Biochemist: The target is a DUF3830 family protein, with this sequence: MSDQSQGLPASPRRIRISLPGSGAAAVADLLDDDCPDTCSALWDLLPLRLKATHDIWSGHLIRSHLEGDTYLEPENVLTYIPVPGDVFYYYRPARYYRGSPYGRLESAEIGIVYDHDTRPQGPRGPEAVNLFAEISSGLAELRTACEAMIYEGQKELIIERMDDP

The starting nanobody, numbered sequentially along its chain, is: QVQLVESGGGLVQAGDSLRLSCAASGRTDEIELMGWFRQAPGKERERVASINAAGSITDYADSVKGRFTISRDNAKRTLYLQMNTLKPEDTAVYYCAAQDMFDNLYWGQGTQVTVSS

Computed backbone of the complex, before any changes:
């Protein structure tokens, strides 16, 4: 309440996103003004060590499952058409779509969009995703590493607070 | 655990049609998504079309929408790509892909499609 009313712009909270196998790293700014609850919930989970996979079905994104039933309400910046640099949260409940094993499993996920022409796909077709961060540096290096995952398979993904180890 | 074998590629003229087939074998009961991808020389592999396990949801790249149709025959465990009104820009190696519920991605060996003007 009182701290934002001082007239000075607040620096966004920042996260570091890295693929240690490749040495690629990027910095992203949290969208605290747009989705404060989502940002705070995910911030409280950091650091995260995740297994990321390339989602070639959706275009240019990598994604990782979050452990447990981490449900977050959709919050303001829900989109079907993310752009390069967007970092998103996605959730679907168990039995969201009963026509395949894919649609029967509950999933909470973080995704990273690294290039153009990405349309997130889920078990019922196009899916909306909740943006919570935007990459502000390192996207080009991250892009190269993400593209390699099409052929190299799953990699470790680390997400951590920039100013807090 | 899953093997995919494509067939049906070849050399055709612009405007022709081709039908690609992909036979799936092994532990196919856990497959969630199947689709066709293509890779032209010097380019990255790109999605052409995808279909869910039930066959009820399909998606297409903008460049092929209206010309290509993905379908599947669950009894034969076969995925198809009907390619109509082929253009030289469609020249590529075409790959069948499948992904299971554990995020394992399986690729076929590819079949060459060459469209001459």

Structural biologist: Every structure and outcome here comes from a computational prediction, and none from a measurement.

Biochemist: The first step changes the binder's glycine 35 to alanine, in CDR1. What happens?

Structural biologist: It ranks far worse than the starting design. Gly35 only grazes the target's Trp57, and with alanine the binder finds no reliable placement. There may be no room for even a methyl group.

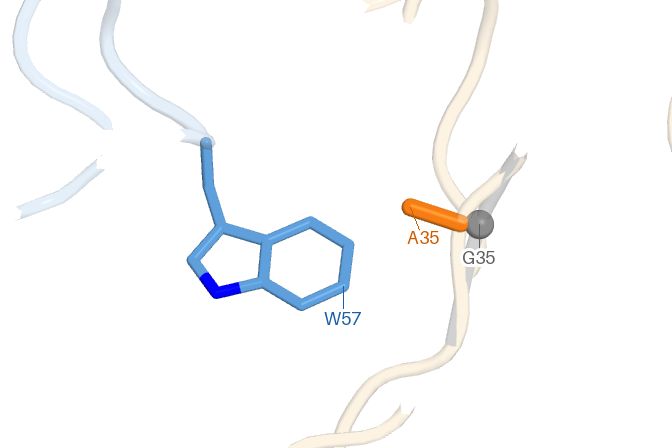
Glycine 35 to alanine, overlaid on the parent's pose by target Trp57, with the old side chain gray, the new orange and target residues blue. In every panel, a dashed line is a polar contact in that particular model; a bond that most other predictions lack is treated as absent in the text.

Biochemist: What about alanine 53 to glycine and isoleucine 57 to arginine in CDR2, with leucine 105 to tryptophan in CDR3?

Structural biologist: The variant scores far below the parent. Originally, Ala53 brushes the target's Ser100, Ile57 rests against its Arg124, and Leu105 against its Trp57. Now the docking is uncertain. Arginine beside arginine could repel, but no single mutation can be blamed.

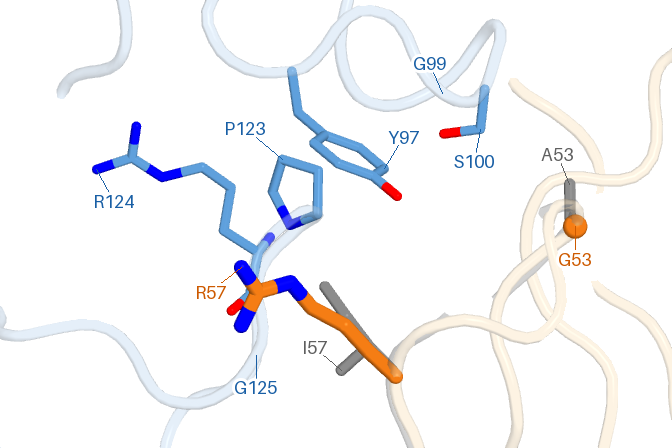
Isoleucine 57 to arginine and alanine 53 to glycine, overlaid on the parent's pose near target Ser100, Pro123 and Arg124.

Biochemist: And asparagine 52 to tyrosine, in CDR2?

Structural biologist: The modelled interface improves. Asn52 hardly reaches the target's Tyr97 and Pro123, whereas tyrosine lies against its Tyr102, Gly122 and Pro123 and hydrogen-bonds to the Gly122 backbone. Binder Ile57 also gains Pro123, though Asp103 loses its hydrogen bond to target His65. A flat ring probably suits the exposed glycine and proline. This becomes the parent.

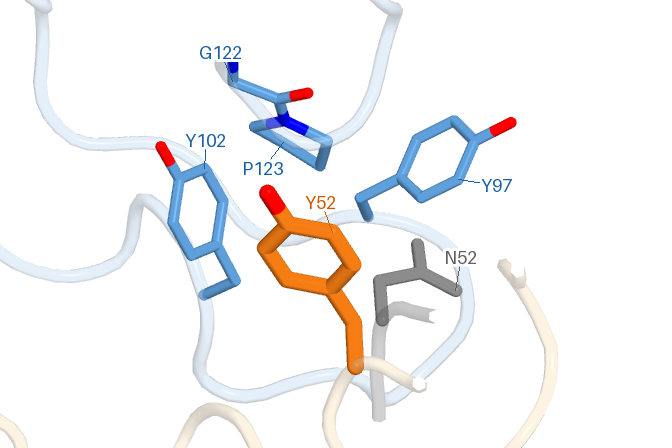
Asparagine 52 to tyrosine, with target Tyr97, Tyr102, Gly122 and Pro123.

Biochemist: With Tyr52 in place, how does methionine 101 to tryptophan fare in CDR3?

Structural biologist: It comes out behind in the prediction. Methionine touches the target's Leu105, while tryptophan meets its Arg104 instead, and binder Ile57 loses Pro123. The new contact apparently does not repay those losses.

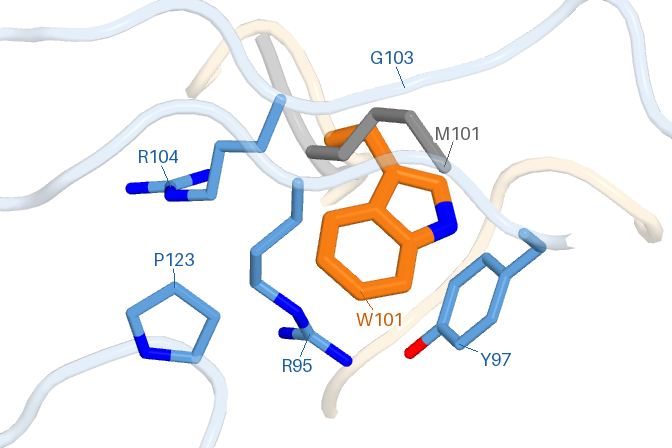
Methionine 101 to tryptophan, with the old binder overlaid on the new pose near target Arg95, Arg104 and Pro123.

Biochemist: Leucine 33 to phenylalanine, in CDR1?

Structural biologist: Predicted binding is weaker. Phenylalanine keeps leucine's contact with the target's Trp57 and adds its Arg104, but binder Arg47 and Leu105 come away from Trp57, and Ile57 from Pro123. The larger ring may prop the surfaces apart.

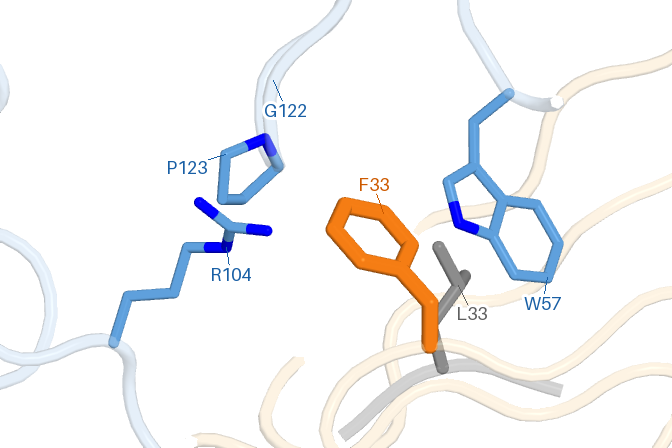
Leucine 33 to phenylalanine, with target Trp57, Arg104, Gly122 and Pro123.

Biochemist: Suppose we combine serine 50 to glycine in CDR2 with alanine 97 to arginine and leucine 105 to phenylalanine in CDR3.

Structural biologist: The modelled interface deteriorates sharply. All the original residues touch the target's Trp57, and the variant has no dependable binding position. Reshaping so much of that cradle probably spoils the fit, though the individual effects cannot be separated.

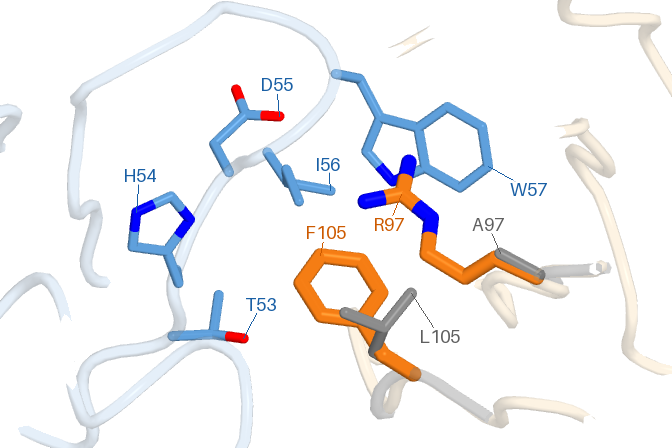
Leucine 105 to phenylalanine and alanine 97 to arginine, overlaid on the parent's pose near target Ile56 and Trp57.

Biochemist: What does glutamine 99 to tryptophan do in CDR3?

Structural biologist: That ranks much worse. Gln99 lies against the target's Trp57 and hydrogen-bonds to it and to Arg63. With tryptophan, the prediction cannot settle on a complex. The bulky ring lacks an amide's ability to both donate and accept hydrogen bonds, which may matter here.

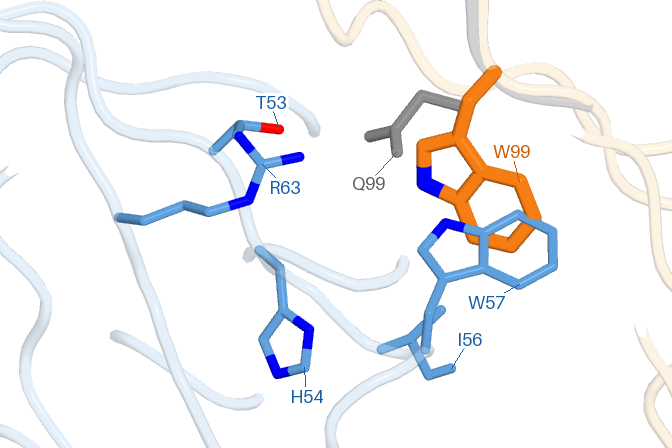
Glutamine 99 to tryptophan, overlaid on the parent's pose near target Thr53, Trp57 and Arg63.

Biochemist: Next come isoleucine 31 to leucine and leucine 33 to alanine in CDR1, with isoleucine 57 to phenylalanine in CDR2.

Structural biologist: This comes out far ahead in the prediction and becomes the parent. Position 31 has no lasting target contact either way, and Ala33 still touches the target's Trp57. Where Ile57 met Pro123, Phe57 spreads over the target's Gln121, Gly125 and Pro126.

Elsewhere, binder Ser56 hydrogen-bonds to the target's Pro123 backbone, and the backbone of binder Phe102 to Gln154. Binder Leu105 moves from Trp57 to Ile56, Ala97 leaves Trp57, and Glu44 loses its hydrogen bond to His60. More room at 33 and broader coverage at 57 could both help, but the credit belongs to the set.

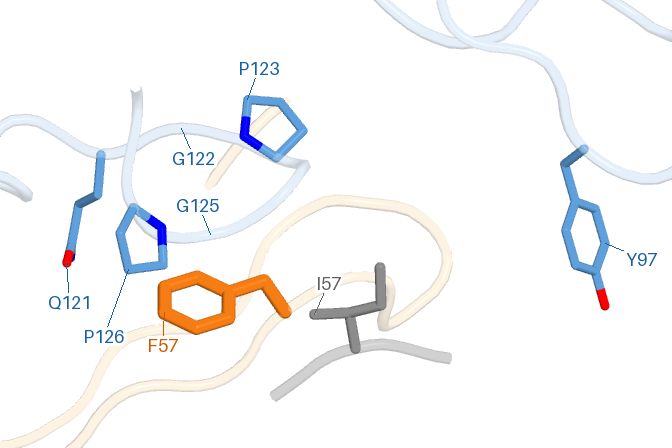
Isoleucine 57 to phenylalanine, with target Gln121, Pro123, Gly125 and Pro126.

Biochemist: From that parent, what about alanine 53 to tryptophan, in CDR2?

Structural biologist: It scores below the parent. Neither residue holds a consistent target contact, so there is no direct explanation. Some contacts appear elsewhere, including binder Met101 with target Leu105, but Phe57 loses Pro126 and the Phe102 backbone loses Gln154.

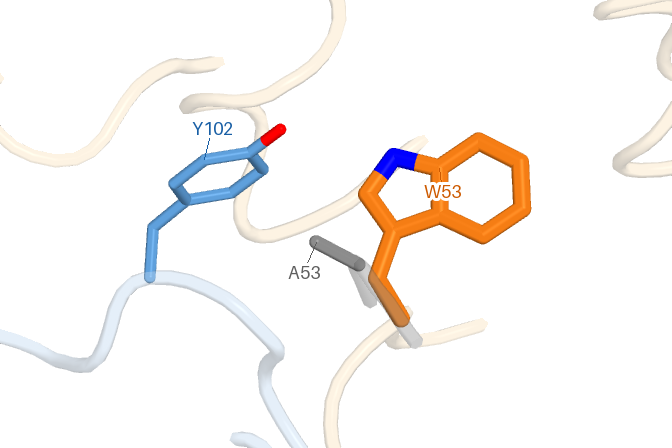
Alanine 53 to tryptophan, with target Tyr102.

Biochemist: And glutamine 99 to lysine?

Structural biologist: Predicted binding is much weaker. In this parent, Gln99 hydrogen-bonds to the target's Thr53, Trp57 and Arg63. Lysine stays against Trp57 and forms a salt bridge with target Asp55, but gives up those hydrogen bonds. The binder shifts, gaining framework contacts with Ile150 and Tyr151 while Asp103 loses Thr53 and Phe102 loses Gln154. As with tryptophan, the missing amide seems costly.

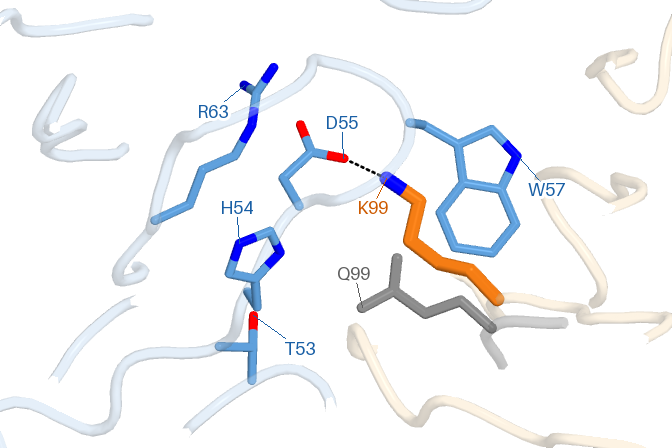
Glutamine 99 to lysine, with target Thr53, Asp55, Trp57 and Arg63.

Biochemist: What if glutamine 99 to lysine comes with methionine 101 to tryptophan and, in CDR1, glutamate 30 to aspartate?

Structural biologist: The combination ranks far worse. Position 30 stays clear of the target. Met101 only skimmed the target's Arg104, and Trp101 reaches its Tyr97 and Pro123, but Lys99 lacks glutamine's hydrogen bonds and sits near the positive Arg104. The binder moves, losing hydrogen bonds from Ser56, Phe102 and Asp103. Lysine alone already causes a large drop, so it may account for much of this.

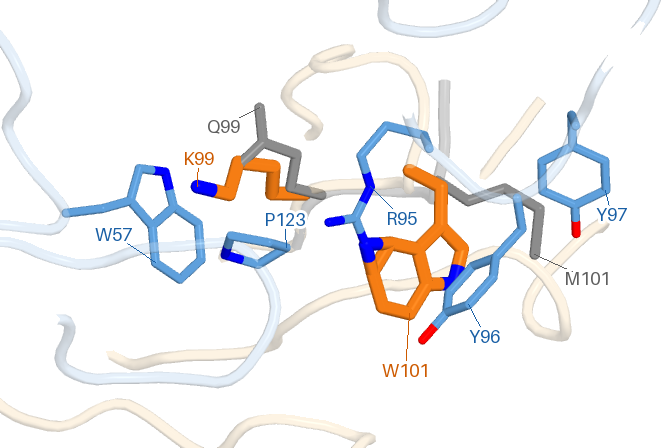
Methionine 101 to tryptophan and glutamine 99 to lysine, with the old binder overlaid on the new pose near target Trp57, Tyr97 and Pro123.

Biochemist: How about the binder's phenylalanine 57 to tyrosine?

Structural biologist: It ranks about level, so the parent stays. Tyrosine keeps the target's Gly125 and Pro126 but leaves Gln121, whose backbone now hydrogen-bonds to binder Tyr52. Either ring seems to serve, with no net benefit from the hydroxyl.

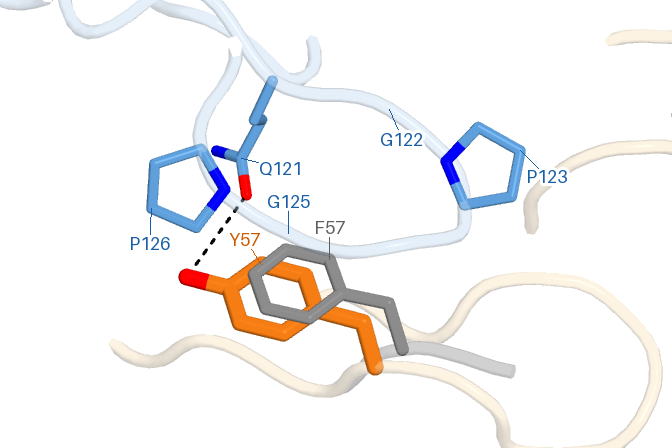
Phenylalanine 57 to tyrosine, with target Gln121, Gly125 and Pro126.

Biochemist: Alanine 54 to aspartate, also in CDR2?

Structural biologist: The modelled interface deteriorates. Alanine grazes the target's Tyr102 and aspartate its Ser100, forming no salt bridge. Binder Phe57 loses Gln121 and Pro126, so the charge may unsettle CDR2, though such faint contacts explain little.

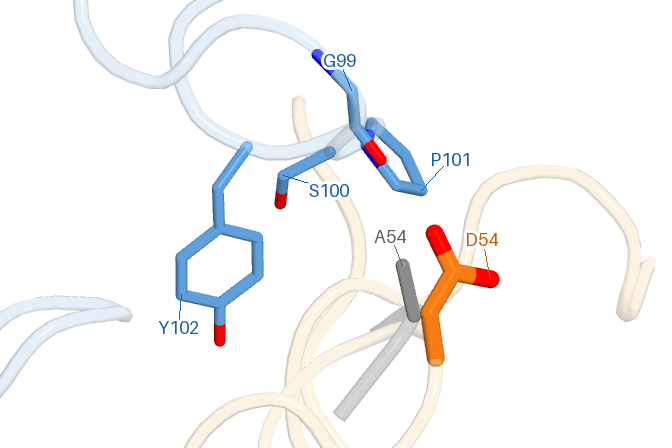
Alanine 54 to aspartate, with target Ser100, Pro101 and Tyr102.

Biochemist: What happens with tyrosine 52 to asparagine, restoring the starting residue?

Structural biologist: It falls far behind in the prediction. Here Tyr52 lies against the target's Trp57, Gly122 and Pro123, while asparagine offers only a hydrogen bond to the Pro123 backbone. The binder repositions, and Ser56, Phe102 and Asp103 lose hydrogen bonds. This isolates the tyrosine's value, and suggests that its ring steadies the wider interface.

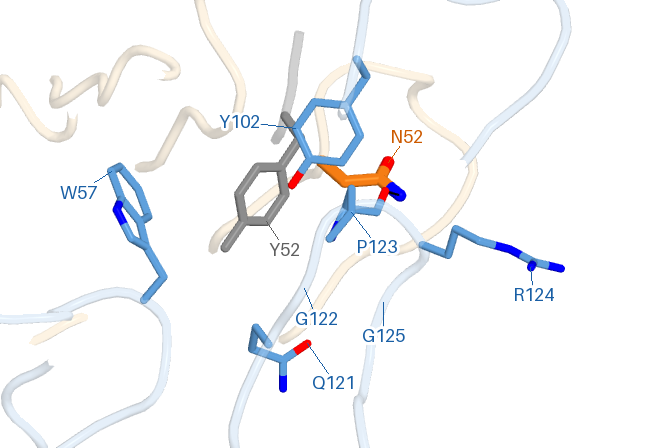
Tyrosine 52 to asparagine, with target Trp57, Gly122 and Pro123.

Biochemist: And alanine 53 to tryptophan, alanine 54 to aspartate and glutamine 99 to lysine together?

Structural biologist: They score far below the parent. Trp53 now reaches the target's Ser100 and Pro101, and Asp54 brushes its Tyr97. Lys99 touches Trp57 without glutamine's hydrogen bonds, and the displaced binder loses its hold on Thr53 and Gln154. Each mutation ranks worse alone, and combining them brings no rescue.

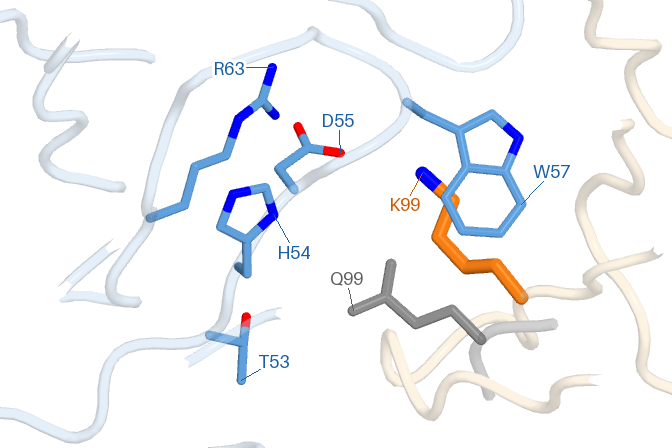
Glutamine 99 to lysine, with target Thr53, Asp55, Trp57 and Arg63.

Biochemist: Which design is best overall?

Structural biologist: The one carrying Leu31, Ala33, Tyr52 and Phe57, which ranks far better than the start and has a confidently predicted interface: QVQLVESGGGLVQAGDSLRLSCAASGRTDELEAMGWFRQAPGKERERVASIYAAGSFTDYADSVKGRFTISRDNAKRTLYLQMNTLKPEDTAVYYCAAQDMFDNLYWGQGTQVTVSS

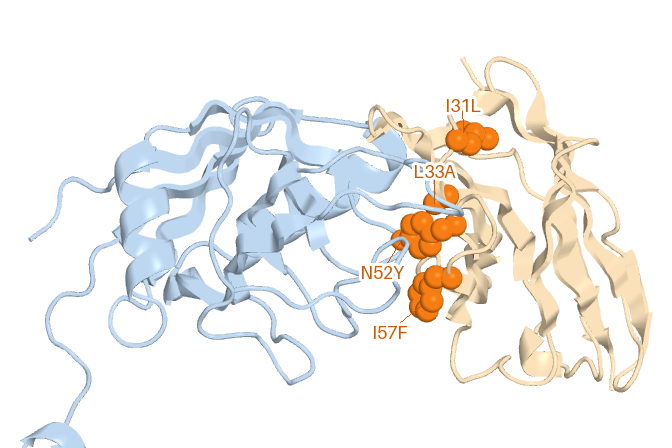
The final complex, with the target pale blue, the binder pale orange and side chains that differ from the start as orange spheres.

Biochemist: So what does this target want from a binder?

Structural biologist: The predictions favor a snug cradle around the target's Ile56 and Trp57. Binder Ala33, Phe37, Arg47, Ser50, Tyr52 and Gln99 surround Trp57, while Phe37, Leu105 and Trp107 meet Ile56. Glycine is preferred at 35, and a small residue appears to suit 33, although alanine there is never tested alone.

They also favor aromatic rings along the target's loop from Gln121 to Pro126: tyrosine at binder position 52, and phenylalanine or tyrosine at 57. In CDR3, they favor glutamine at 99, hydrogen-bonding to the target's Thr53, Trp57 and Arg63. Nearby, the best model has acidic Asp103 paired with target Arg63 and Arg104, and the binder's backbone bonded to Thr53 and Gln154.

The changes to avoid, by these predictions, are added bulk at binder positions 33, 35, 53 and 101, aspartate at 54, and lysine or tryptophan at 99. A new contact, even a salt bridge, tends not to pay when existing ones are lost to make it.